The target is a bacterial DUF2922 domain-containing protein.

Target sequence: MAKSLSMTFLNEEGKKSSITLNNVKEDVTEAEVKAAMDVILAKNIFTSGGLDLKSKDSAHIVERNSSSLTVK

Starting nanobody, numbered sequentially rather than by an antibody scheme: QVKLQESGGGLVQPGGSLRLSCASSVPLFSLDFIGWYRQAPGKQRELVAGILDGDLELYADSVKGRFTISRDDAKNTVFLQMNSLTTEDTAVYYCNALLELRGREYRYWGQGTQVTVSS

In silico complex, binder last:
């Protein structure tokens, strides 16, 4: 039940750059995602192609599930 | 002032692994961000992985699933475990930290450590 958050941003030239947050909580909300993306932009943490990230583009949750099966 | 010292770079064959270390002169919990950037010859510096606000682990898509960032708070050290290396991972790897103090942001860089992936 591990979830990852993929966040996509646009740089000053309009090119996309994506970053992934591993192990997000099960009940993560859109408001929490927006807040995290805003912090990333405000702190200028990620530079795509040497240009600062300018705006938010999109985000999605990636979920990997496994279930045990009885085969004996 | 935050000082950062990288180590662990070197020459490795494709498919190999390396572990980078970055020792910080201040506790990791005091930093708004600490992480790794890299710059390949002829390319601009790019984010690789980092820890935001003390516990959020972020990865560039190009290294997701191959690289793992971790920390040892007692030693004020962050690590980057790099697996399944390819020649495109060849770069100088820099540690970077952000500190917000009294409404101002300060960015600190290490000196860099060379990683070369070649047969």
């Amino acid at each position: 039940m591990a979830k990852s958050l993929s966040m996509t941003f646009l740089n000053e030239e309009g090119k996309k750059s994506s970053i992934t947050l591993n192990n997000v909580k099960e009940d993560v909300t859109e408001a929490e995602v927006k807040a995290a993306m805003d912090v990333i932009l405000a702190k200028n943490i990620f530079t795509s192609g040497g240009l600062d990230l300018k705006s938010k583009d999109s985000a999605h949750i990636v979920e990997r599930n496994s279930s045990s099966l009885t085969v004996k | 002032q935050v000082k950062l010292q990288e180590s662990g770079g070197g020459l490795v064959q494709p498919g190999g692994s390396l572990r980078l270390s970055c020792a910080s002169s201040v506790p990791l919990f005091s930093l708004d961000f600490i992480g790794w950037y890299r710059q390949a010859p002829g390319k601009q510096r790019e984010l690789v992985a980092g820890i935001l606000d003390g516990d959020l682990e972020l990865y560039a898509d190009s290294v997701k699933g191959r690289f793992t960032i971790s920390r040892d708070d007692a030693k004020n050290t962050v690590f980057l475990q790099m697996n399944s290396l390819t020649t495109e991972d060849t770069a100088v790897y820099y540690c970077n930290a952000l500190l917000e103090l009294r409404g101002r942001e300060y960015r600190y860089w290490g000196q860099g450590t060379q990683v070369t992936v070649s047969s």

Every structure and binding effect described here is a computed prediction, and none has been measured.

Round 1. What is the verdict on E105R+R107K?

Result: Neutral for predicted binding, so the starting design remains the template, the best design so far. These CDR3 substitutions reverse one charge and conserve another. Neither version settles reliably on the target, so contacts offer no explanation.

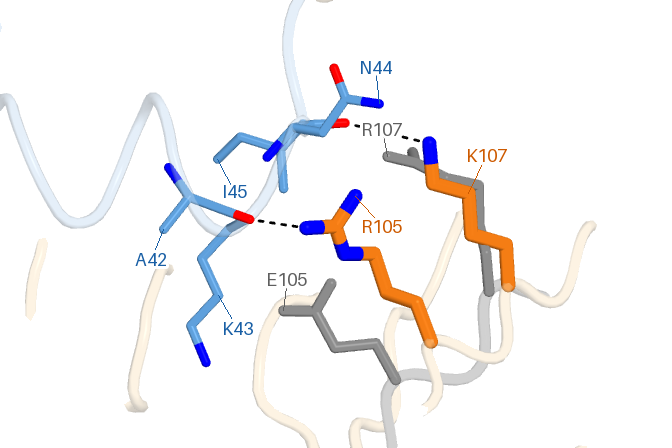
E105R+R107K, with old side chains gray, new ones orange, and target Ala42, Lys43, Asn44 and Ile45 blue. In every panel, a dashed line is a polar contact in that particular model; the description keeps to bonds found in a majority of the models.

Round 2. Would you keep the D55W variant or drop it?

Result: Drop it; predicted binding suffers. A small acid in CDR2 becomes a large aromatic residue, but with no dependable placement of the binder before or after, the cause is unclear.

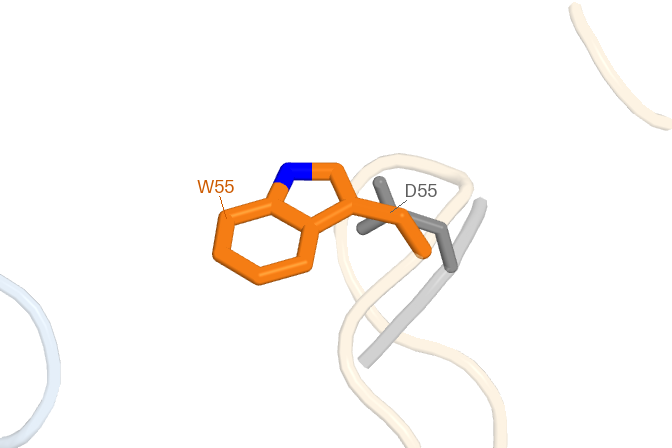
D55W, with no target residue near enough to draw.

Round 3. If L98I were the only difference from the template, would binding remain the same?

Result: Yes, it is expected to stay about the same, and the template is unchanged. The isoleucine in CDR3 grazes target Lys43, whereas the leucine version has no reliable placement.

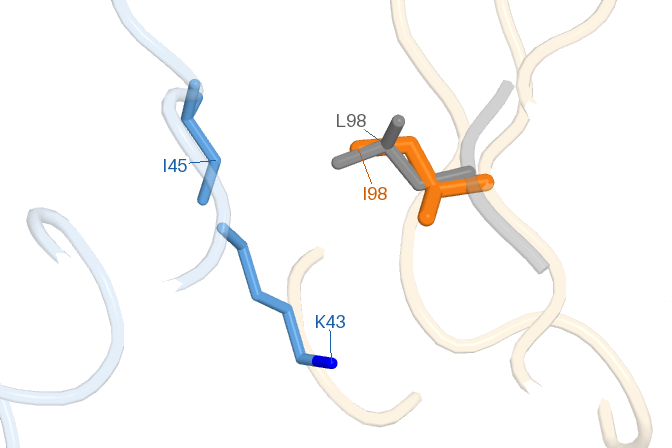
L98I beside target Lys43 and Ile45.

Round 4. Is the L98R variant worse at binding the target than the template?

Result: Yes, it is predicted to be worse and is discarded. Neither complex is modelled with confidence, so it is only a guess that this CDR3 position prefers a hydrophobic side chain to a positive one.

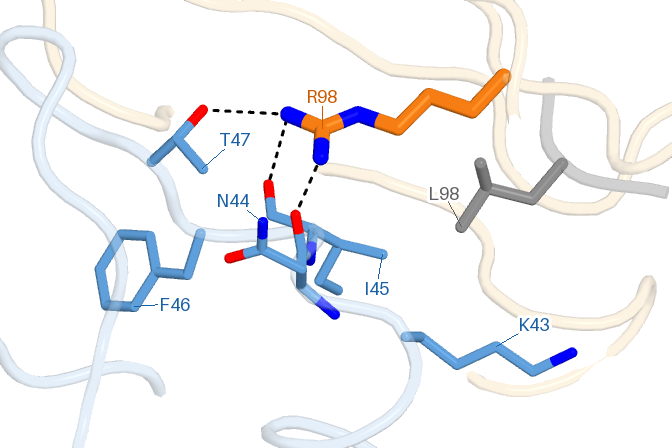
L98R with target Lys43, Asn44, Ile45, Phe46 and Thr47.

Round 5. What is the verdict on D32T+E105D?

Result: Beneficial in the prediction, and both substitutions enter the template. The binder now takes a defined position, with Asp105 in CDR3 resting against target Lys43 and forming a salt bridge to it. Thr32 in CDR1 finds no consistent partner. The shorter acid may suit the lysine, or removing the charge at 32 may help; the effects cannot be separated.

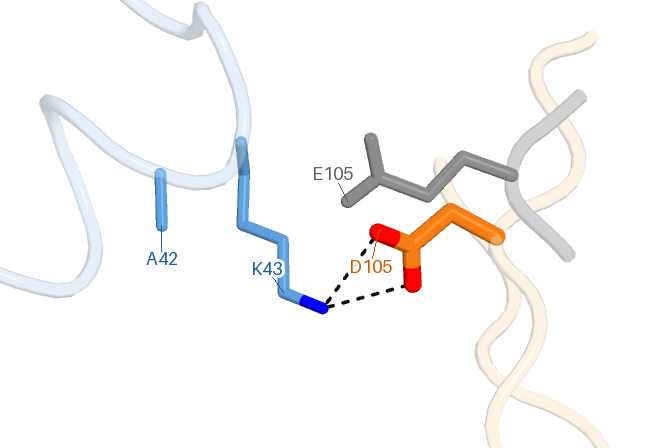
E105D beside target Ala42 and Lys43.

Round 6. Would you keep the L56G+L98I variant or drop it?

Result: Keep it; predicted binding improves, making this the template. In CDR2, Leu56 lies against target Leu21, which Gly56 only brushes. In CDR3, Leu98's contact with target Lys43 gives way to light touches from Ile98 on Lys43 and Ile45. Binder Leu52 also leaves target Ile45, and binder Asp61 loses its hydrogen bond to target Thr20. These thinner contacts do not explain the gain.

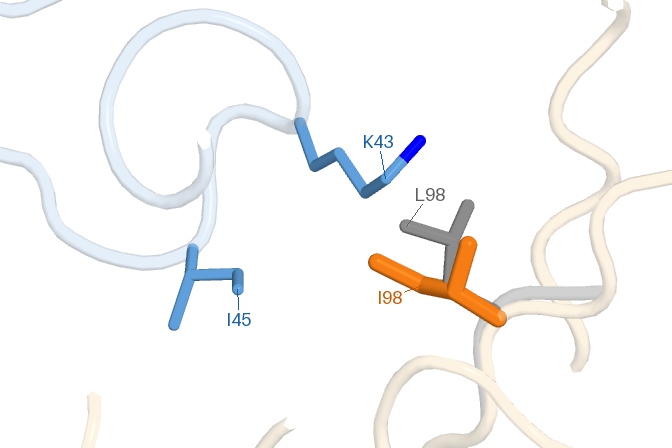
L98I near target Lys43 and Ile45.

Round 7. If F33I were the only difference from the template, would binding remain the same?

Result: No, it is predicted to fall sharply, so Phe33 stays. This CDR1 ring sits against target Ile45, and with isoleucine the binder has no reliable placement. A broad, flat ring probably covers that hydrophobic side chain in a way a smaller, branched residue cannot.

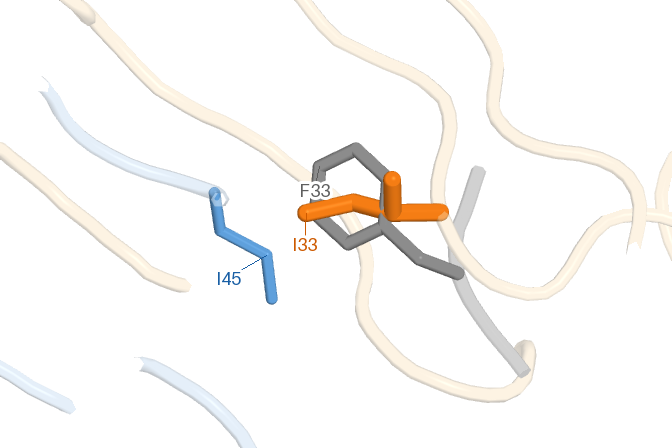
F33I beside target Ile45.

Round 8. Is the T32L variant worse at binding than the template?

Result: No, it is predicted to be about equivalent, and Thr32 stays. In the current template this CDR1 threonine leans on target Lys43, and leucine does likewise. The contact appears to accept either a small polar side chain or a larger hydrophobic one.

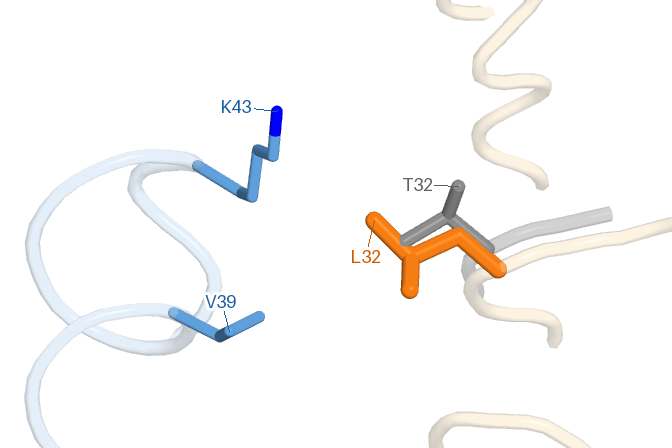
T32L with target Val39 and Lys43.

Round 9. What is the verdict on Y59W+D105S?

Result: Strongly detrimental to predicted binding, so neither is kept. Tyr59 in CDR2 makes a backbone-to-backbone hydrogen bond with target Thr20 and lies against Asn22, while binder Asp105 pairs with target Lys43. The variant has no dependable binding geometry. Serine cannot form the salt bridge and tryptophan may be too bulky, so either could be responsible.

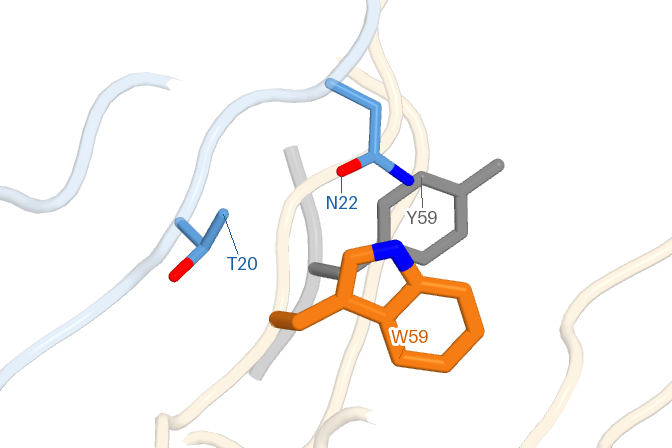
Y59W beside target Thr20 and Asn22.

Round 10. Would you keep the E57S+D105W variant or drop it?

Result: Drop it; predicted binding suffers badly, and the binder's position becomes uncertain. Glu57 in CDR2 bonds to target Asn22 backbone to backbone, which serine could in principle also do. That casts more suspicion on replacing binder Asp105, a partner of target Lys43, with a large uncharged ring, though this round does not isolate it.

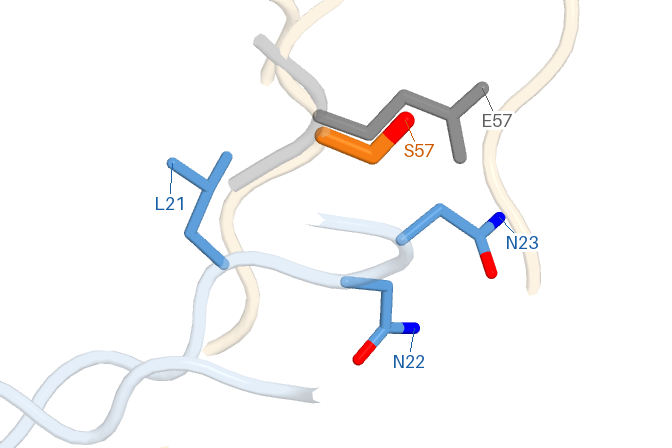
E57S with target Leu21, Asn22 and Asn23.

Round 11. If D55W were the only difference from the template, would binding remain the same?

Result: No, it is expected to increase, and Trp55 joins the template. Asp55 in CDR2 has no lasting contact, whereas tryptophan settles against target Leu21 and the helix residues Glu32, Ala35 and Ala36. It plausibly buries nonpolar surface while removing a negative charge near Glu32. The same substitution hurts in round 2, suggesting that it pays only once the rest of the binder holds it in place.

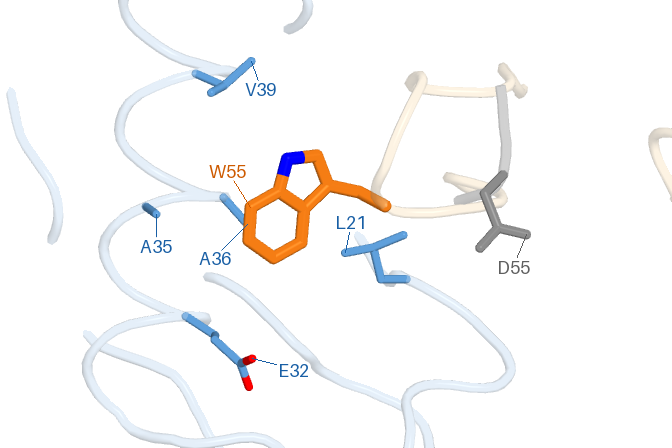
D55W, with the old binder laid onto the new pose, beside target Leu21, Glu32, Ala35, Ala36 and Val39.

Round 12. Is the L58K+E100R variant worse at binding than the template?

Result: Yes, it is predicted to be far worse and is set aside. Leu58 in CDR2 contacts target Leu21, and Glu100 in CDR3 forms a salt bridge with target Lys43. The variant cannot be placed reliably. Both changes look unfavorable: one puts a charge against a hydrophobic surface, and the other turns attraction to the lysine into likely repulsion.

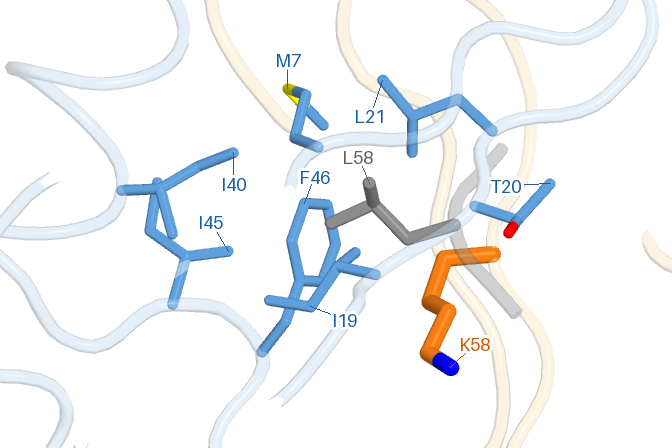
L58K among target Met7, Ile19, Leu21, Ile40, Ile45 and Phe46.

Round 13. What is the verdict on R107Q?

Result: Detrimental to modelled binding, so Arg107 stays. This CDR3 arginine hydrogen-bonds to the backbone of target Lys43 and Asn44, while glutamine holds no stable contact, perhaps because it is shorter and uncharged. A new contact between binder Leu47 and target Ile45 does not make up the loss.

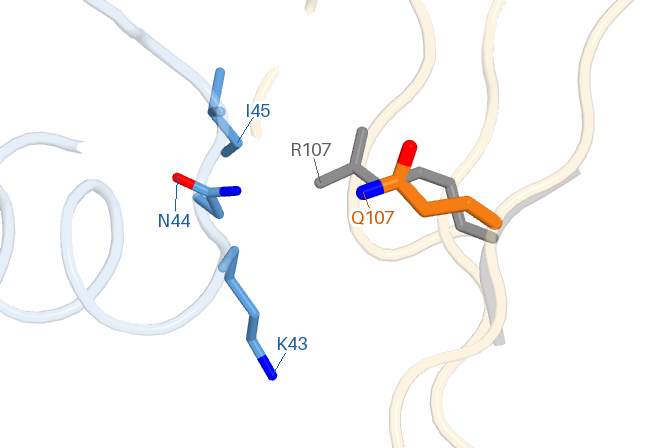
R107Q beside target Lys43, Asn44 and Ile45.

Round 14. Would you keep the G56F+E100Q variant or drop it?

Result: Drop it; computed binding suffers greatly, and no clear arrangement of the complex remains. In the template, binder Gly56 skims target Leu21 and binder Glu100 pairs with target Lys43. Glutamine removes the charge behind that salt bridge, while phenylalanine may crowd CDR2 or restrict its backbone. Their shares of the loss are unknown.

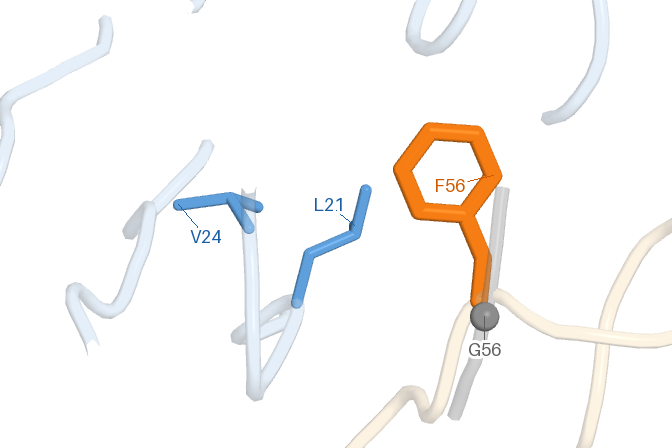
G56F near target Leu21 and Val24.

Round 15. If L58E+I98V were the only change to the template, would binding remain the same?

Result: No, it is predicted to drop steeply, and the template stands. Binder Leu58 rests on target Leu21, while binder Ile98 only brushes target Lys43 and Ile45. The variant's placement is uncertain. As in round 12, a charge at the hydrophobic position 58 is a likely cause, but trimming residue 98 may contribute.

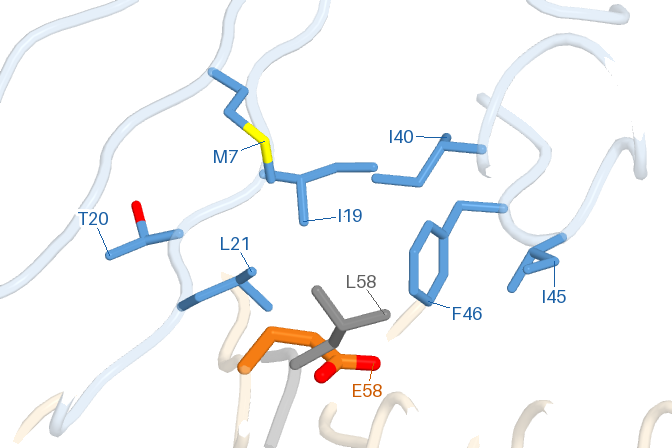
L58E among target Met7, Ile19, Leu21, Ile40, Ile45 and Phe46.

Round 16. Is the E100D+R107F variant worse at binding than the template?

Result: Yes, it is predicted to be worse, and neither substitution is kept. Binder Asp100 preserves the glutamate's salt bridge to target Lys43. Binder Phe107 merely grazes that lysine, and its ring cannot replace the arginine's hydrogen bonds to the target backbone at Lys43 and Asn44. Together with round 13, this suggests that losing the arginine is the main cost.

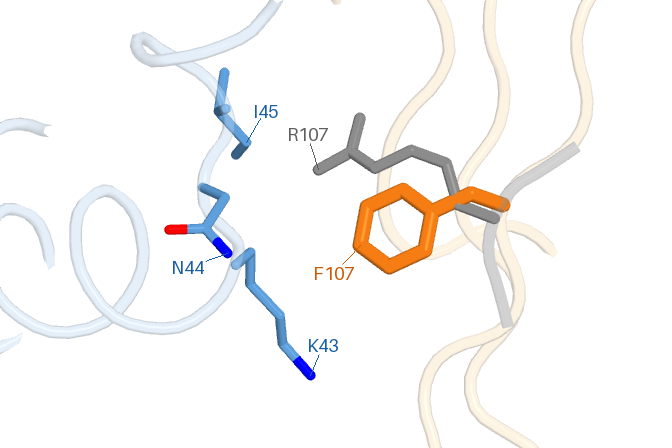
R107F beside target Lys43, Asn44 and Ile45.

Round 17. What is the verdict on E57Q?

Result: Neutral for predicted binding, leaving the template unchanged. Glutamate and glutamine at this CDR2 position make the same main-chain hydrogen bond with target Asn22, so the negative charge seems to contribute little.

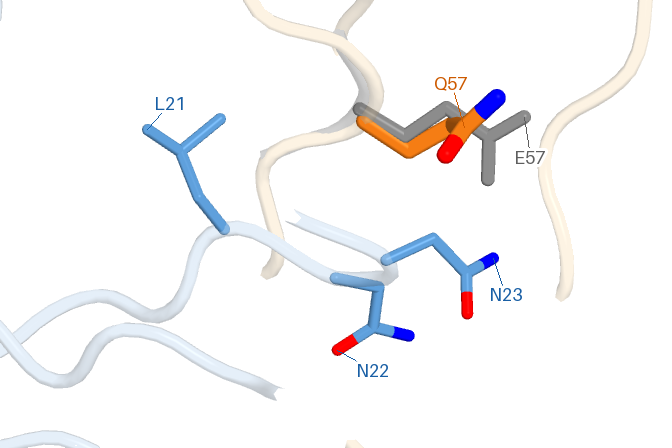
E57Q with target Leu21, Asn22 and Asn23.

Round 18. Would you keep the E57G variant or drop it?

Result: Keep it; predicted binding improves, and it becomes the template. The backbone bond to target Asn22 survives while neighboring contacts shift. Binder Leu52 moves from target Val39 to Ile40, and binder Trp55 gives up target Ala35 but gains Val24 and Val28. Glycine's backbone freedom may let CDR2 seat these hydrophobic side chains more snugly.

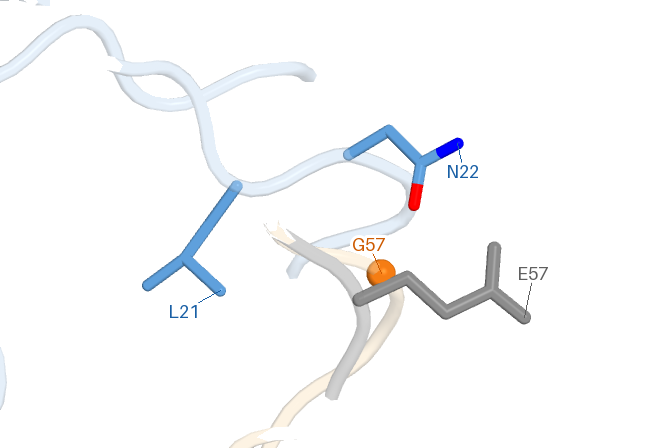
E57G beside target Leu21 and Asn22.

Round 19. If L58I+D105N were the only change to the template, would binding remain the same?

Result: No, it is expected to decrease greatly, so the pair is rejected. Binder Ile58 retains the leucine's contacts with target Ile19 and Leu21 and adds Ile40, while binder Ile98 loses target Ile45. Binder Asn105 still lies against target Lys43, but a hydrogen bond replaces the aspartate's salt bridge. The lost charge is a plausible cause, although isoleucine's different branching could also disturb the fit.

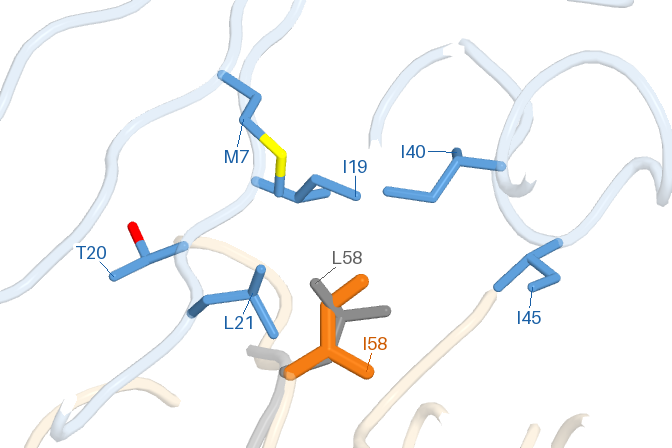
L58I among target Met7, Ile19, Thr20, Leu21, Ile40 and Ile45.

Which design comes out best overall?

It is the template from round 18, carrying D32T+D55W+L56G+E57G+L98I+E105D. It is predicted to bind far better than the starting nanobody, and its interface is modelled with confidence.

Final sequence: QVKLQESGGGLVQPGGSLRLSCASSVPLFSLTFIGWYRQAPGKQRELVAGILDGWGGLYADSVKGRFTISRDDAKNTVFLQMNSLTTEDTAVYYCNAILELRGRDYRYWGQGTQVTVSS

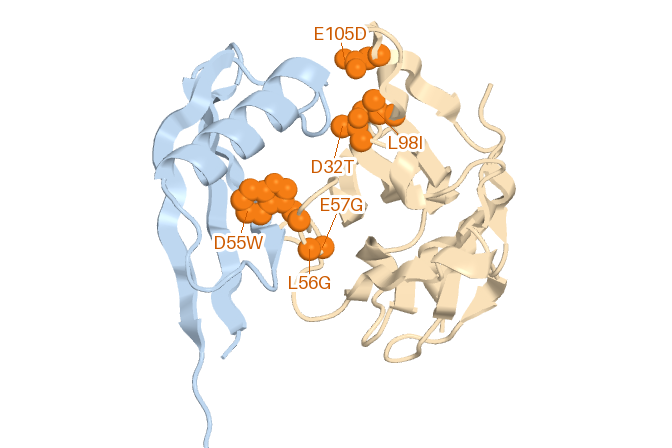
The whole final complex, with the target pale blue, the binder pale orange and side chains that differ from the start as orange spheres.

What does this target want from a binder?

The predictions favor a CDR2 that pairs with the target's strand, with the backbones of binder Gly57 and Tyr59 bonding to target Asn22 and Thr20 respectively. Glycine does best of the residues tried at 57. Hydrophobic side chains flank this pairing: binder Leu58 meets target Ile19 and Leu21, binder Leu52 meets target Ile40, and the large ring of binder Trp55 lies among target Leu5, Leu21, Val24, Val28, Glu32 and Ala36. From the framework, Asp61 touches target Ser18 and Lys64 hydrogen-bonds to target Thr20.

Around target Lys43, the predictions favor acids at binder positions 100 and 105 for salt bridges, and arginine at 107 to reach the target backbone at Lys43 and Asn44. Target Ile45 is covered by the binder's aromatic Phe33 and aliphatic Ile98, with framework Tyr37 bonding to its backbone and framework Leu47 resting on neighboring target Phe46. Binder position 32 accepts threonine or leucine.

The predictions argue against trading the binder's Phe33 for isoleucine or giving up the hydrogen bonds of Arg107. They also disfavor a charge at 58 and the loss of either CDR3 acid once the interface has formed, although those warnings rest on paired substitutions.